# Exploring an antibody interface with a GYD domain-containing protein

The target is a GYD domain-containing protein from an Armatimonadota bacterium.

Target sequence: MPAFVLFTRLPAEAVSDPRGFRATAQRVSAALRQIPGVRWISSYAVLGPHDVVDVFEAPDSETATRVALTLRRLAGVSTETYPAVPWDDFLNLLDQVSEGS

Starting antibody Fv, numbered sequentially along each chain: VH: DVQLQESGPSLVKPSQTLSLTCSVTGDSITGNEQSWIRKFPGNRLEYMGYVDFFGITVYNPSLKSRISITRDTSKNQYYLDLNSVTTEDTATYYCANLKEGYWGQGTLVTVSA VL: DIVLTQSPATLSVTPGNSVSLSCRASQSVENYLHWYQQKSHESPRLLIKYASELESGIPSRFSGSGSGTDFTLSINSVETEDFGMYFCQQEDEFPFTFGGGTKLEIK

Predicted starting complex, target first:
Amino acid sequence: MPAFVLFTRLPAEAVSDPRGFRATAQRVSAALRQIPGVRWISSYAVLGPHDVVDVFEAPDSETATRVALTLRRLAGVSTETYPAVPWDDFLNLLDQVSEGS
Amino acid sequence: DVQLQESGPSLVKPSQTLSLTCSVTGDSITGNEQSWIRKFPGNRLEYMGYVDFFGITVYNPSLKSRISITRDTSKNQYYLDLNSVTTEDTATYYCANLKEGYWGQGTLVTVSA
Amino acid sequence: DIVLTQSPATLSVTPGNSVSLSCRASQSVENYLHWYQQKSHESPRLLIKYASELESGIPSRFSGSGSGTDFTLSINSVETEDFGMYFCQQEDEFPFTFGGGTKLEIK
Repeated sequence: MPAFVLFTRLPAEAVSDPRGFRATAQRVSAALRQIPGVRWISSYAVLGPHDVVDVFEAPDSETATRVALTLRRLAGVSTETYPAVPWDDFLNLLDQVSEGS
Repeated sequence: DVQLQESGPSLVKPSQTLSLTCSVTGDSITGNEQSWIRKFPGNRLEYMGYVDFFGITVYNPSLKSRISITRDTSKNQYYLDLNSVTTEDTATYYCANLKEGYWGQGTLVTVSA
Repeated sequence: DIVLTQSPATLSVTPGNSVSLSCRASQSVENYLHWYQQKSHESPRLLIKYASELESGIPSRFSGSGSGTDFTLSINSVETEDFGMYFCQQEDEFPFTFGGGTKLEIK
């Protein structure tokens, strides 16, 4: 199933209330739970121009868009979403290309 | 194959804490829900609570401050602590992922003096 | 909490006959209703998800129907391995809840 990497930028006030942050996160996960085909892989708080990196699987780009819109609507965040290839699949593709020579 | 396996004591005294471990193989607990369900004598099932895929806990209000569900992603395990147990907490305890339909085999825990 | 009422509590059937098991919810759960089978000394086994979707590896003699508050699990031509307990479970509103079960037994 296709993988996606989702970068999120939190609004400045998002972490000022830890209970409010957790409540918003629970509302997001409950809504995402209702989207057919979504499987969450990992979430990281990151250092850099974005604040969160999430990795998830979804059957197509329409479903991945529903994930991003859900986050934007419920959490008030900005998002960037990229289709991704798992590292082992990438290595298999390299092997196929080298055999073609 | 995904496999869930409960472990912990089969006998707990009233007022103590019941502590159980769920060991998961064949899939990562990250990206999945980690839940605990119990079956009372008489076949009544109760959904106790879960950890969502963000790591946020959601508990059945009937259990409120008595329940704690935690996880250790490096061991691919998650845990149930149920405080201040009574004989009414005697049940078979299952770890499960209901969204995917996976259940452990269940472990009977008896609470008696 | 959403209450799921299963009927009948016990259903006796001769193998080869067909049966239907009922699950009624106290409020609409849309299609977020699942069916489980549990045999003696085994864990629950998912049969039907989202009211009517047959789980992979489950025999096609099992089917589910309904939406909202009224749901039915049907078993066409019951086989001896089908005897045991059947539970419905809702996933619409937390806390998620189970029905009291229907025991399917040999007549």

All structures and binding outcomes here are predictions drawn from computed models, not measurements.

## 1. Heavy K99D

Heavy K99D, in CDR-H3, gives a large predicted loss against the starting design, our first template. Lys99 hydrogen-bonds to the backbone of target Arg33, whereas the Asp candidate cannot be placed reliably on the target. Asp is shorter and oppositely charged, so it probably cannot serve as that hydrogen-bond donor. The template stays.

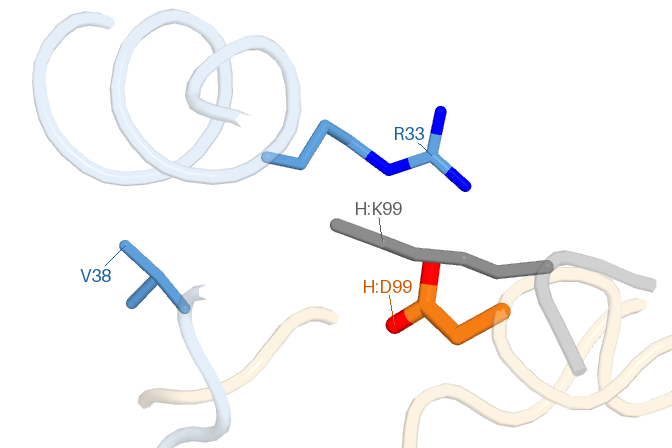
Heavy K99D beside target Arg33 and Val38, with the old side chain gray, the new one orange and target residues blue. These views use one predicted model apiece and draw its polar contacts as dashes; the text goes by what most predictions agree on, which may be fewer bonds.

## 2. Light Y32R

Light Y32R, in CDR-L1, leaves predicted binding about level. Tyr32 both packs against target Gln34 and hydrogen-bonds to it, while Arg keeps only the packing. That hydrogen bond seems to add little, and the template is unchanged.

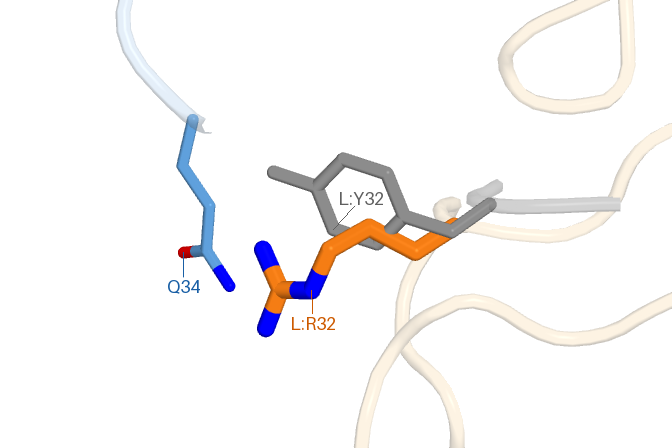
Light Y32R next to target Gln34.

## 3. Heavy G31V

With G31V in CDR-H1, the candidate is a far better predicted binder. Gly31 only grazes target Trp40 and Ile41, but Val packs against Arg39 and Ile41. Neighboring heavy Asn32 now packs on Arg39 and hydrogen-bonds to the Trp40 backbone, though heavy Glu33 loses its packing on target Arg33.

The small branched side chain probably seats the loop against the target's strand, allowing backbone-to-backbone bonding. This candidate becomes the template.

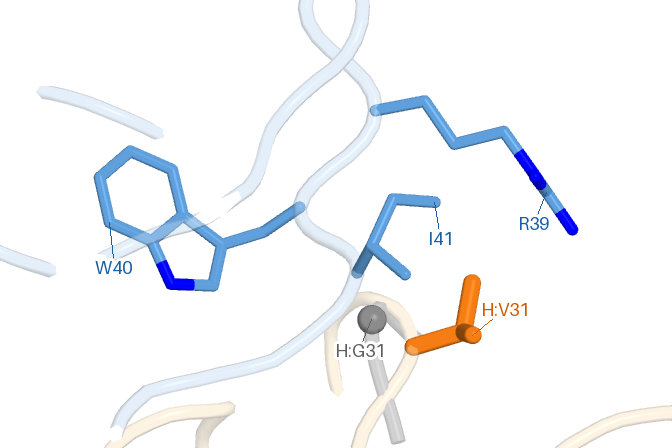
Heavy G31V with target Arg39, Trp40 and Ile41.

## 4. Heavy V31Y

Heavy V31Y ranks far worse. Val31 rests against target Arg39 and Ile41, and with Tyr the model finds no dependable binding arrangement. The large ring may not fit where the loop meets the strand. Val31 stays.

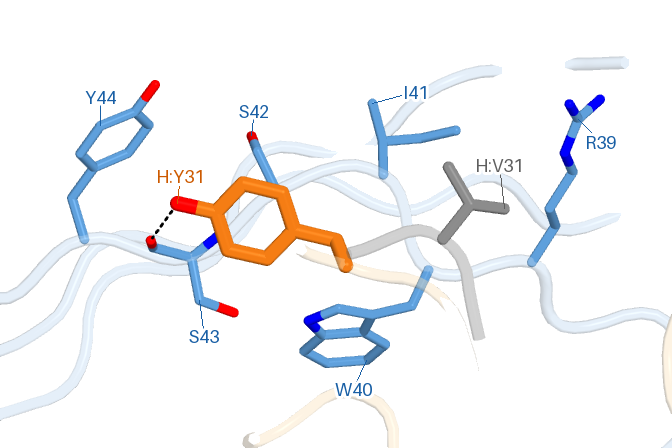
Heavy V31Y along target Arg39 through Tyr44.

## 5. Heavy D27A/E33Q/F54S and light F96V

Heavy D27A/E33Q/F54S with light F96V is predicted to impair binding severely. In the template, heavy Asp27 and Glu33 form salt bridges with target Arg39 and Arg33, respectively. Heavy Phe54 covers target Ala25, Val28, Ser29 and Trp40, and light Phe96 packs on Arg33.

Removing these charges and rings leaves no trustworthy modeled complex, so the blame cannot be divided. None of the replacements is kept.

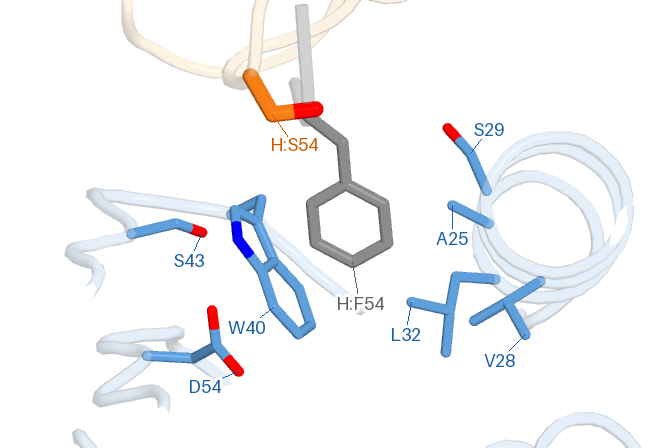
Heavy F54S among target Ala25, Val28, Ser29, Leu32, Trp40, Ser43 and Asp54.

## 6. Heavy V31L

Heavy V31L brings a large predicted loss. Unlike Val, Leu makes no lasting contact with the target. Heavy Glu33 regains packing on target Arg33, but heavy Asp27 loses its salt bridge, heavy Thr30 its hydrogen bond to the Ile41 backbone, and heavy Asn32 its backbone pairing with Trp40.

Taken with Gly and Tyr, this suggests that the site needs a compact shape as well as hydrophobicity. The template keeps Val31.

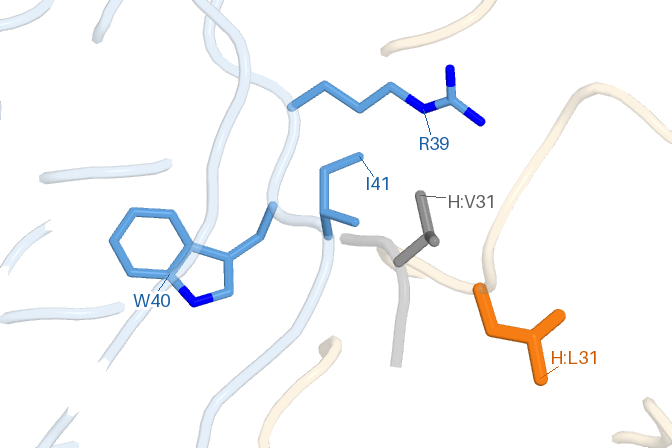
Heavy V31L near target Arg39, Trp40 and Ile41.

## 7. Heavy T30I/F53V/V58F and light Y32F

Heavy T30I/F53V/V58F with light Y32F is far inferior by the score. Heavy Ile30 lacks the hydroxyl through which Thr bonds to the target Ile41 backbone. Heavy Val53 reaches only Trp40, where Phe also covers Ser29 and Leu32. Heavy Phe58 still packs on Gln26, and light Phe32 on Gln34, though without Tyr's hydrogen bonds.

Heavy Asp27 and Val31 also lose their grip on the strand. New packing elsewhere on target Arg33 and Leu32 apparently cannot compensate. No single cause is isolated, and the template stands.

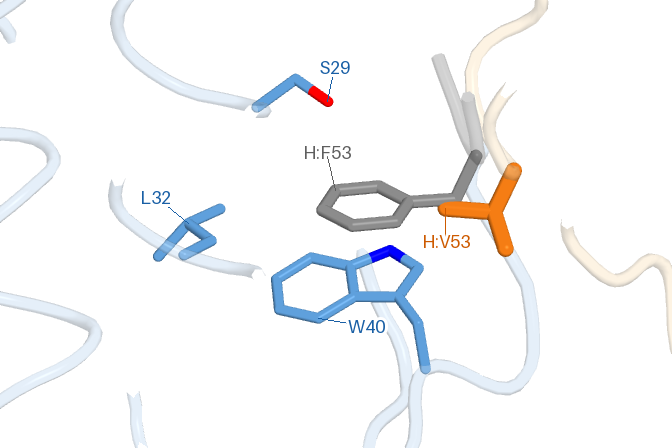
Heavy F53V with target Ser29, Leu32 and Trp40.

## 8. Heavy L98E

Heavy L98E, in CDR-H3, is predicted to improve binding. Leu98 has no persistent target contact, whereas Glu forms a salt bridge with target Arg33. Heavy Glu33 trades its own bridge for packing on that arginine, heavy Tyr47 gains a hydrogen bond to it, and heavy Phe54 reaches target Ser43.

Light Tyr32 loses one hydrogen bond to target Gln34, and light Glu91 its packing on Arg33. The likely net benefit is a better-placed acid beside the arginine's positive charge. Glu98 joins the template.

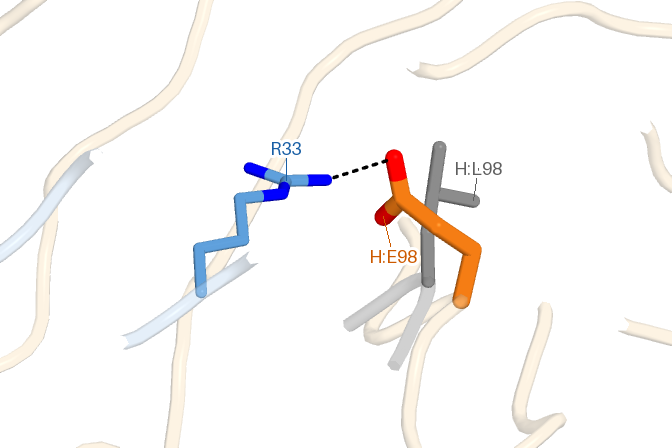
Heavy L98E beside target Arg33.

## 9. Heavy I56V

Heavy I56V, in CDR-H2, makes a poorer predicted binder. Ile56 lies across Arg22, Ala25 and Gln26 on the target's helix, while Val touches only Gln26. Being one carbon shorter seems to cost the reach needed to cover this surface. Ile56 remains.

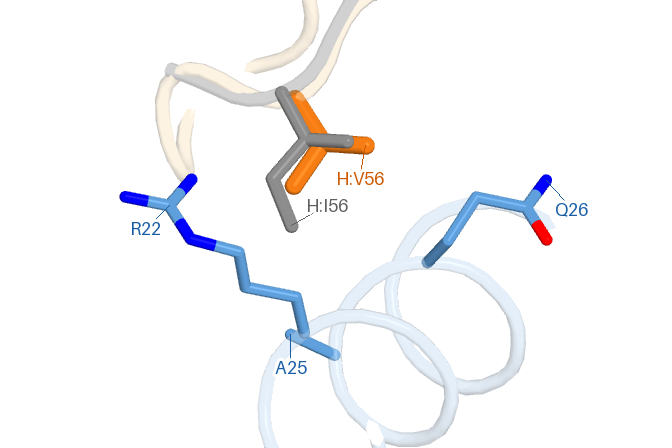
Heavy I56V facing target Arg22, Ala25 and Gln26.

## 10. Heavy F53L

For heavy F53L, in CDR-H2, the result is a large predicted loss. Leu packs on the same target residues as Phe: Ser29, Leu32 and Trp40. Elsewhere, heavy Phe54 leaves Ser43 and light Tyr32 loses its bond to the Gln34 backbone, while heavy Glu33 recovers its salt bridge.

These shifts do not readily explain so large a drop. A flat ring may simply fit the site more closely. Phe53 is retained.

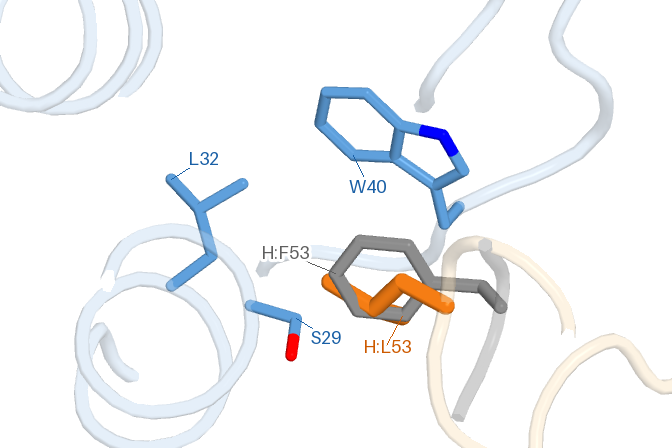
Heavy F53L against target Ser29, Leu32 and Trp40.

## 11. Heavy D52L

The heavy D52L candidate ranks far worse. Asp52, in CDR-H2, packs against target Ser29 and hydrogen-bonds to it. With Leu, the complex is too uncertain to interpret. A nonpolar side chain would plausibly leave the serine without a bonding partner, and Asp52 stays.

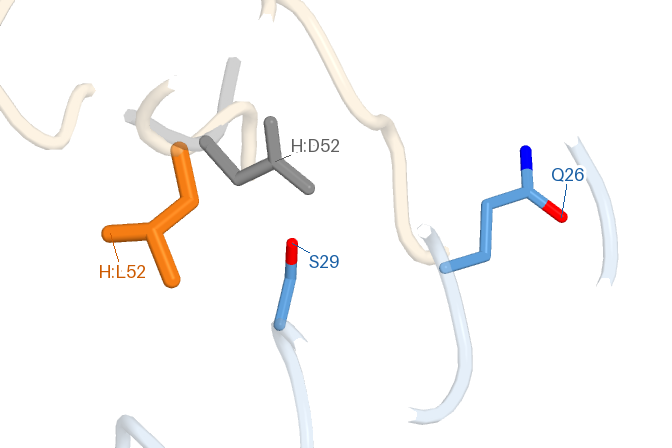
Heavy D52L near target Gln26 and Ser29.

## 12. Heavy I56L

Heavy I56L ranks about even with the template. Leu preserves Ile's packing on target Arg22, Ala25 and Gln26. Compared with Val, this suggests that reach matters more here than where the side chain branches. The template keeps Ile.

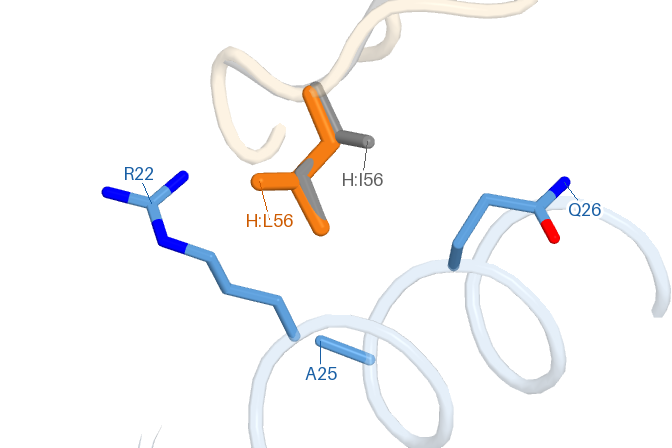
Heavy I56L with target Arg22, Ala25 and Gln26.

## 13. Heavy D27F

Heavy D27F, in CDR-H1, makes little difference to predicted binding. Phe only brushes target Arg39, with which Asp forms a salt bridge. Hydrogen bonds from heavy Lys99 to the target Arg33 backbone and from the light Asp92 backbone to Gln34 also disappear.

The bridge appears dispensable in this template, a reminder that a modeled contact need not contribute much. Asp27 stays.

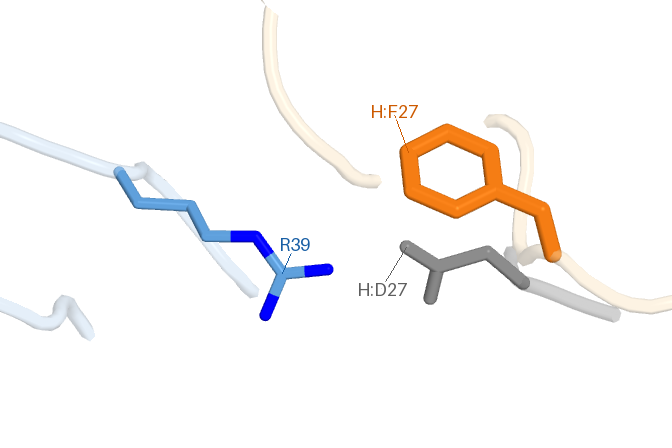
Heavy D27F next to target Arg39.

## 14. Heavy F54L

Heavy F54L, in CDR-H2, is a much poorer predicted binder. Phe54 spans Ala25, Val28 and Ser29 on the target's helix and Trp40 and Ser43 on its strand. Leu merely skims Ala25 and Ser43. Heavy Ile56 also loses Arg22, although heavy Lys99 gains a bond to the target Ile35 backbone.

A broad ring seems necessary to fill the space between helix and strand. The replacement is dropped.

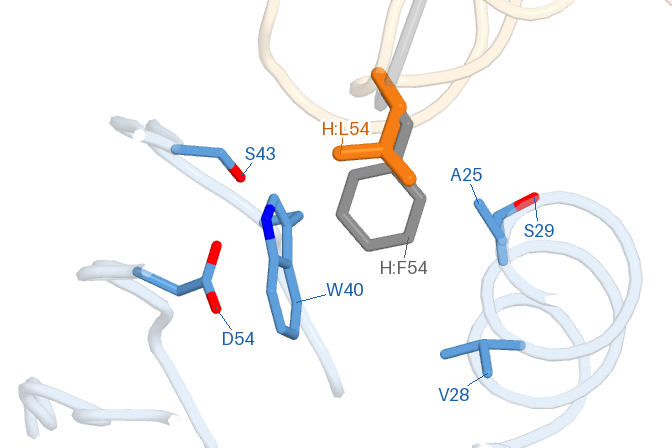
Heavy F54L amid target Ala25, Val28, Ser29, Trp40, Ser43 and Asp54.

## 15. Heavy F53W/F54S/I56L and light Y32W

Heavy F53W/F54S/I56L with light Y32W is predicted to impair binding greatly. Heavy Trp53 keeps target Leu32 and Trp40 and hydrogen-bonds to Ser43, but loses Ser29. Heavy Ser54 gives up nearly all of Phe's packing, and heavy Leu56 misses Arg22. Light Trp32 adds packing on Pro36 but drops the bond to the Gln34 backbone.

Given the result with Leu54, losing that ring is a likely contributor, though this candidate does not isolate it. The template is unchanged.

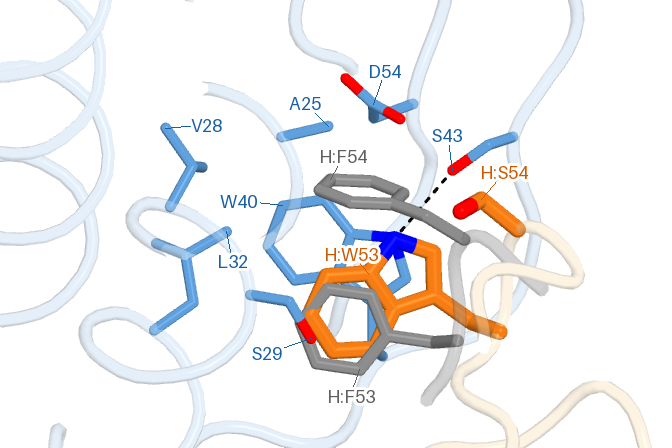
Heavy F53W/F54S with target Ala25, Val28, Ser29, Leu32, Trp40, Ser43 and Asp54.

## 16. Heavy T30F/E33Q/F54W/V58S

Heavy T30F/E33Q/F54W/V58S is inferior by the score. Heavy Trp54 covers the helix and target Trp40, adding hydrogen bonds to target Ser43 and Asp54. Heavy Ser58 turns packing on Gln26 into a hydrogen bond. However, heavy Gln33 largely loses Glu's contact with target Arg33, and heavy Phe30 exchanges a bond to the Ile41 backbone for packing on Arg39.

Heavy Asp27, Val31 and Asn32 all lose contact with Arg39. This disturbance of CDR-H1 may outweigh the new bonds. None of the replacements is carried forward.

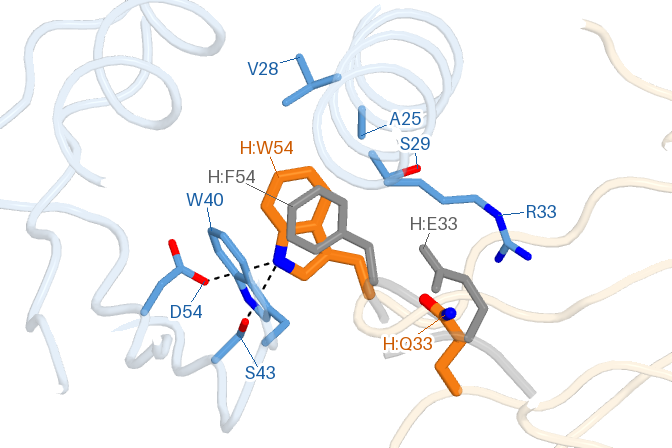
Heavy E33Q/F54W with target Ala25, Val28, Ser29, Arg33, Trp40, Ser43 and Asp54.

## 17. Heavy E33Y/Q34R/F54W and light E30D

Heavy E33Y/Q34R/F54W with light E30D yields a predicted gain. Heavy Tyr33 packs on target Arg33, as Glu does, and adds hydrogen bonds to the backbone of Ser29 and Arg33. Heavy Trp54 keeps most of Phe's packing while bonding to target Ser43 and Asp54. Heavy position 34 and light position 30 make no stable target contact before or after.

There are costs: heavy Thr30 and Lys99 lose bonds to the backbone of target Ile41 and Val38, respectively, and heavy Phe53 loses Leu32. Lys99 also packs against the like-charged Arg33. Rings that both pack and hydrogen-bond plausibly explain the gain, but no replacement can be credited alone. All four enter the template.

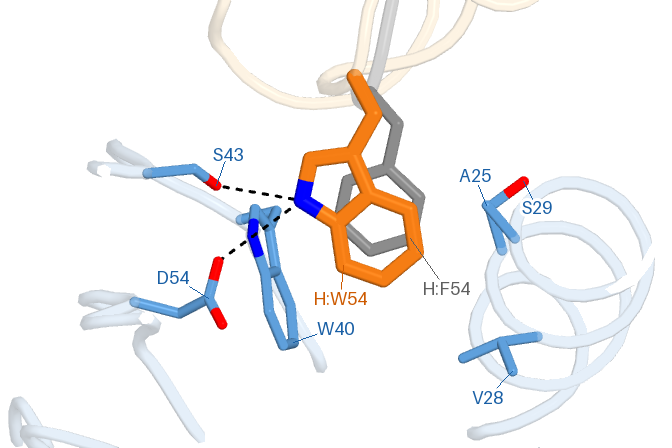
Heavy F54W among target Ala25, Val28, Ser29, Trp40, Ser43 and Asp54.

## 18. Heavy I56E

Heavy I56E leaves predicted binding essentially unchanged. In this template Ile56 packs on target Ala25 and Gln26. Glu keeps both and adds packing and a salt bridge with Arg22, while heavy Tyr50 gains packing on target Arg33. The cost of drawing charged groups out of water may cancel the bridge's benefit. Ile56 stays.

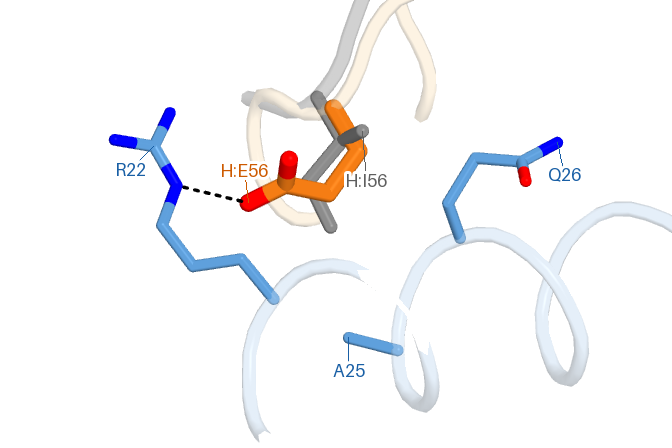
Heavy I56E beside target Arg22, Ala25 and Gln26.

## The resulting design

Candidate 17 is the best overall, carrying heavy G31V/E33Y/Q34R/F54W/L98E and light E30D. It is a far better predicted binder than the starting design, and its interface is modeled with confidence.

Final sequence: VH: DVQLQESGPSLVKPSQTLSLTCSVTGDSITVNYRSWIRKFPGNRLEYMGYVDFWGITVYNPSLKSRISITRDTSKNQYYLDLNSVTTEDTATYYCANEKEGYWGQGTLVTVSA VL: DIVLTQSPATLSVTPGNSVSLSCRASQSVDNYLHWYQQKSHESPRLLIKYASELESGIPSRFSGSGSGTDFTLSINSVETEDFGMYFCQQEDEFPFTFGGGTKLEIK

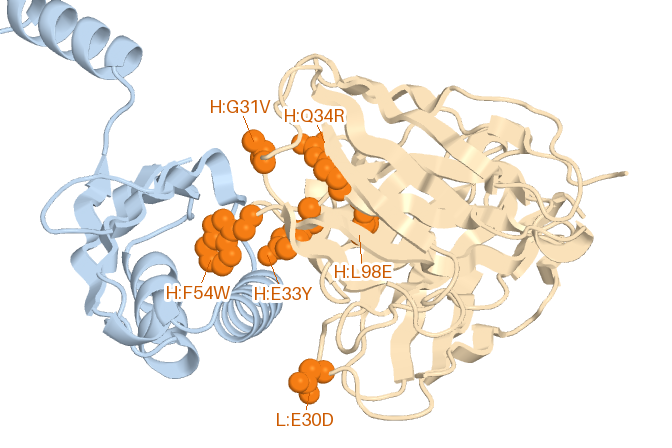
The whole final complex, with the target pale blue, the antibody pale orange and side chains that differ from the start as orange spheres.

## What this target wants from a binder

The predictions favor aromatic rings at heavy 53 and 54, covering the target's helix around Ser29 and the neighboring Trp40. Trp54 adds polar contacts, though it appears only in combined replacements. Nearby, the models favor Asp at heavy 52 to bond with Ser29, and a side chain at heavy 56 that reaches Ala25, as Ile, Leu and Glu do.

Along the strand from target Arg39 to Ile41, they favor a compact Val at heavy 31, which seems to let heavy Asn32 pair with the Trp40 backbone. Around target Arg33, they favor an acid at heavy 98 and retaining Lys at heavy 99. Heavy Tyr33 and Tyr47 and light Glu91 and Phe96 complete that arginine's modeled surroundings.

The changes to avoid, according to the predictions, are bulk at heavy 31, loss of either CDR-H2 ring, Leu at heavy 52, a shorter side chain at heavy 56 and Asp at heavy 99. Heavy 27 and light 32 appear more forgiving, and neither adding nor removing a salt bridge is sure to shift predicted binding.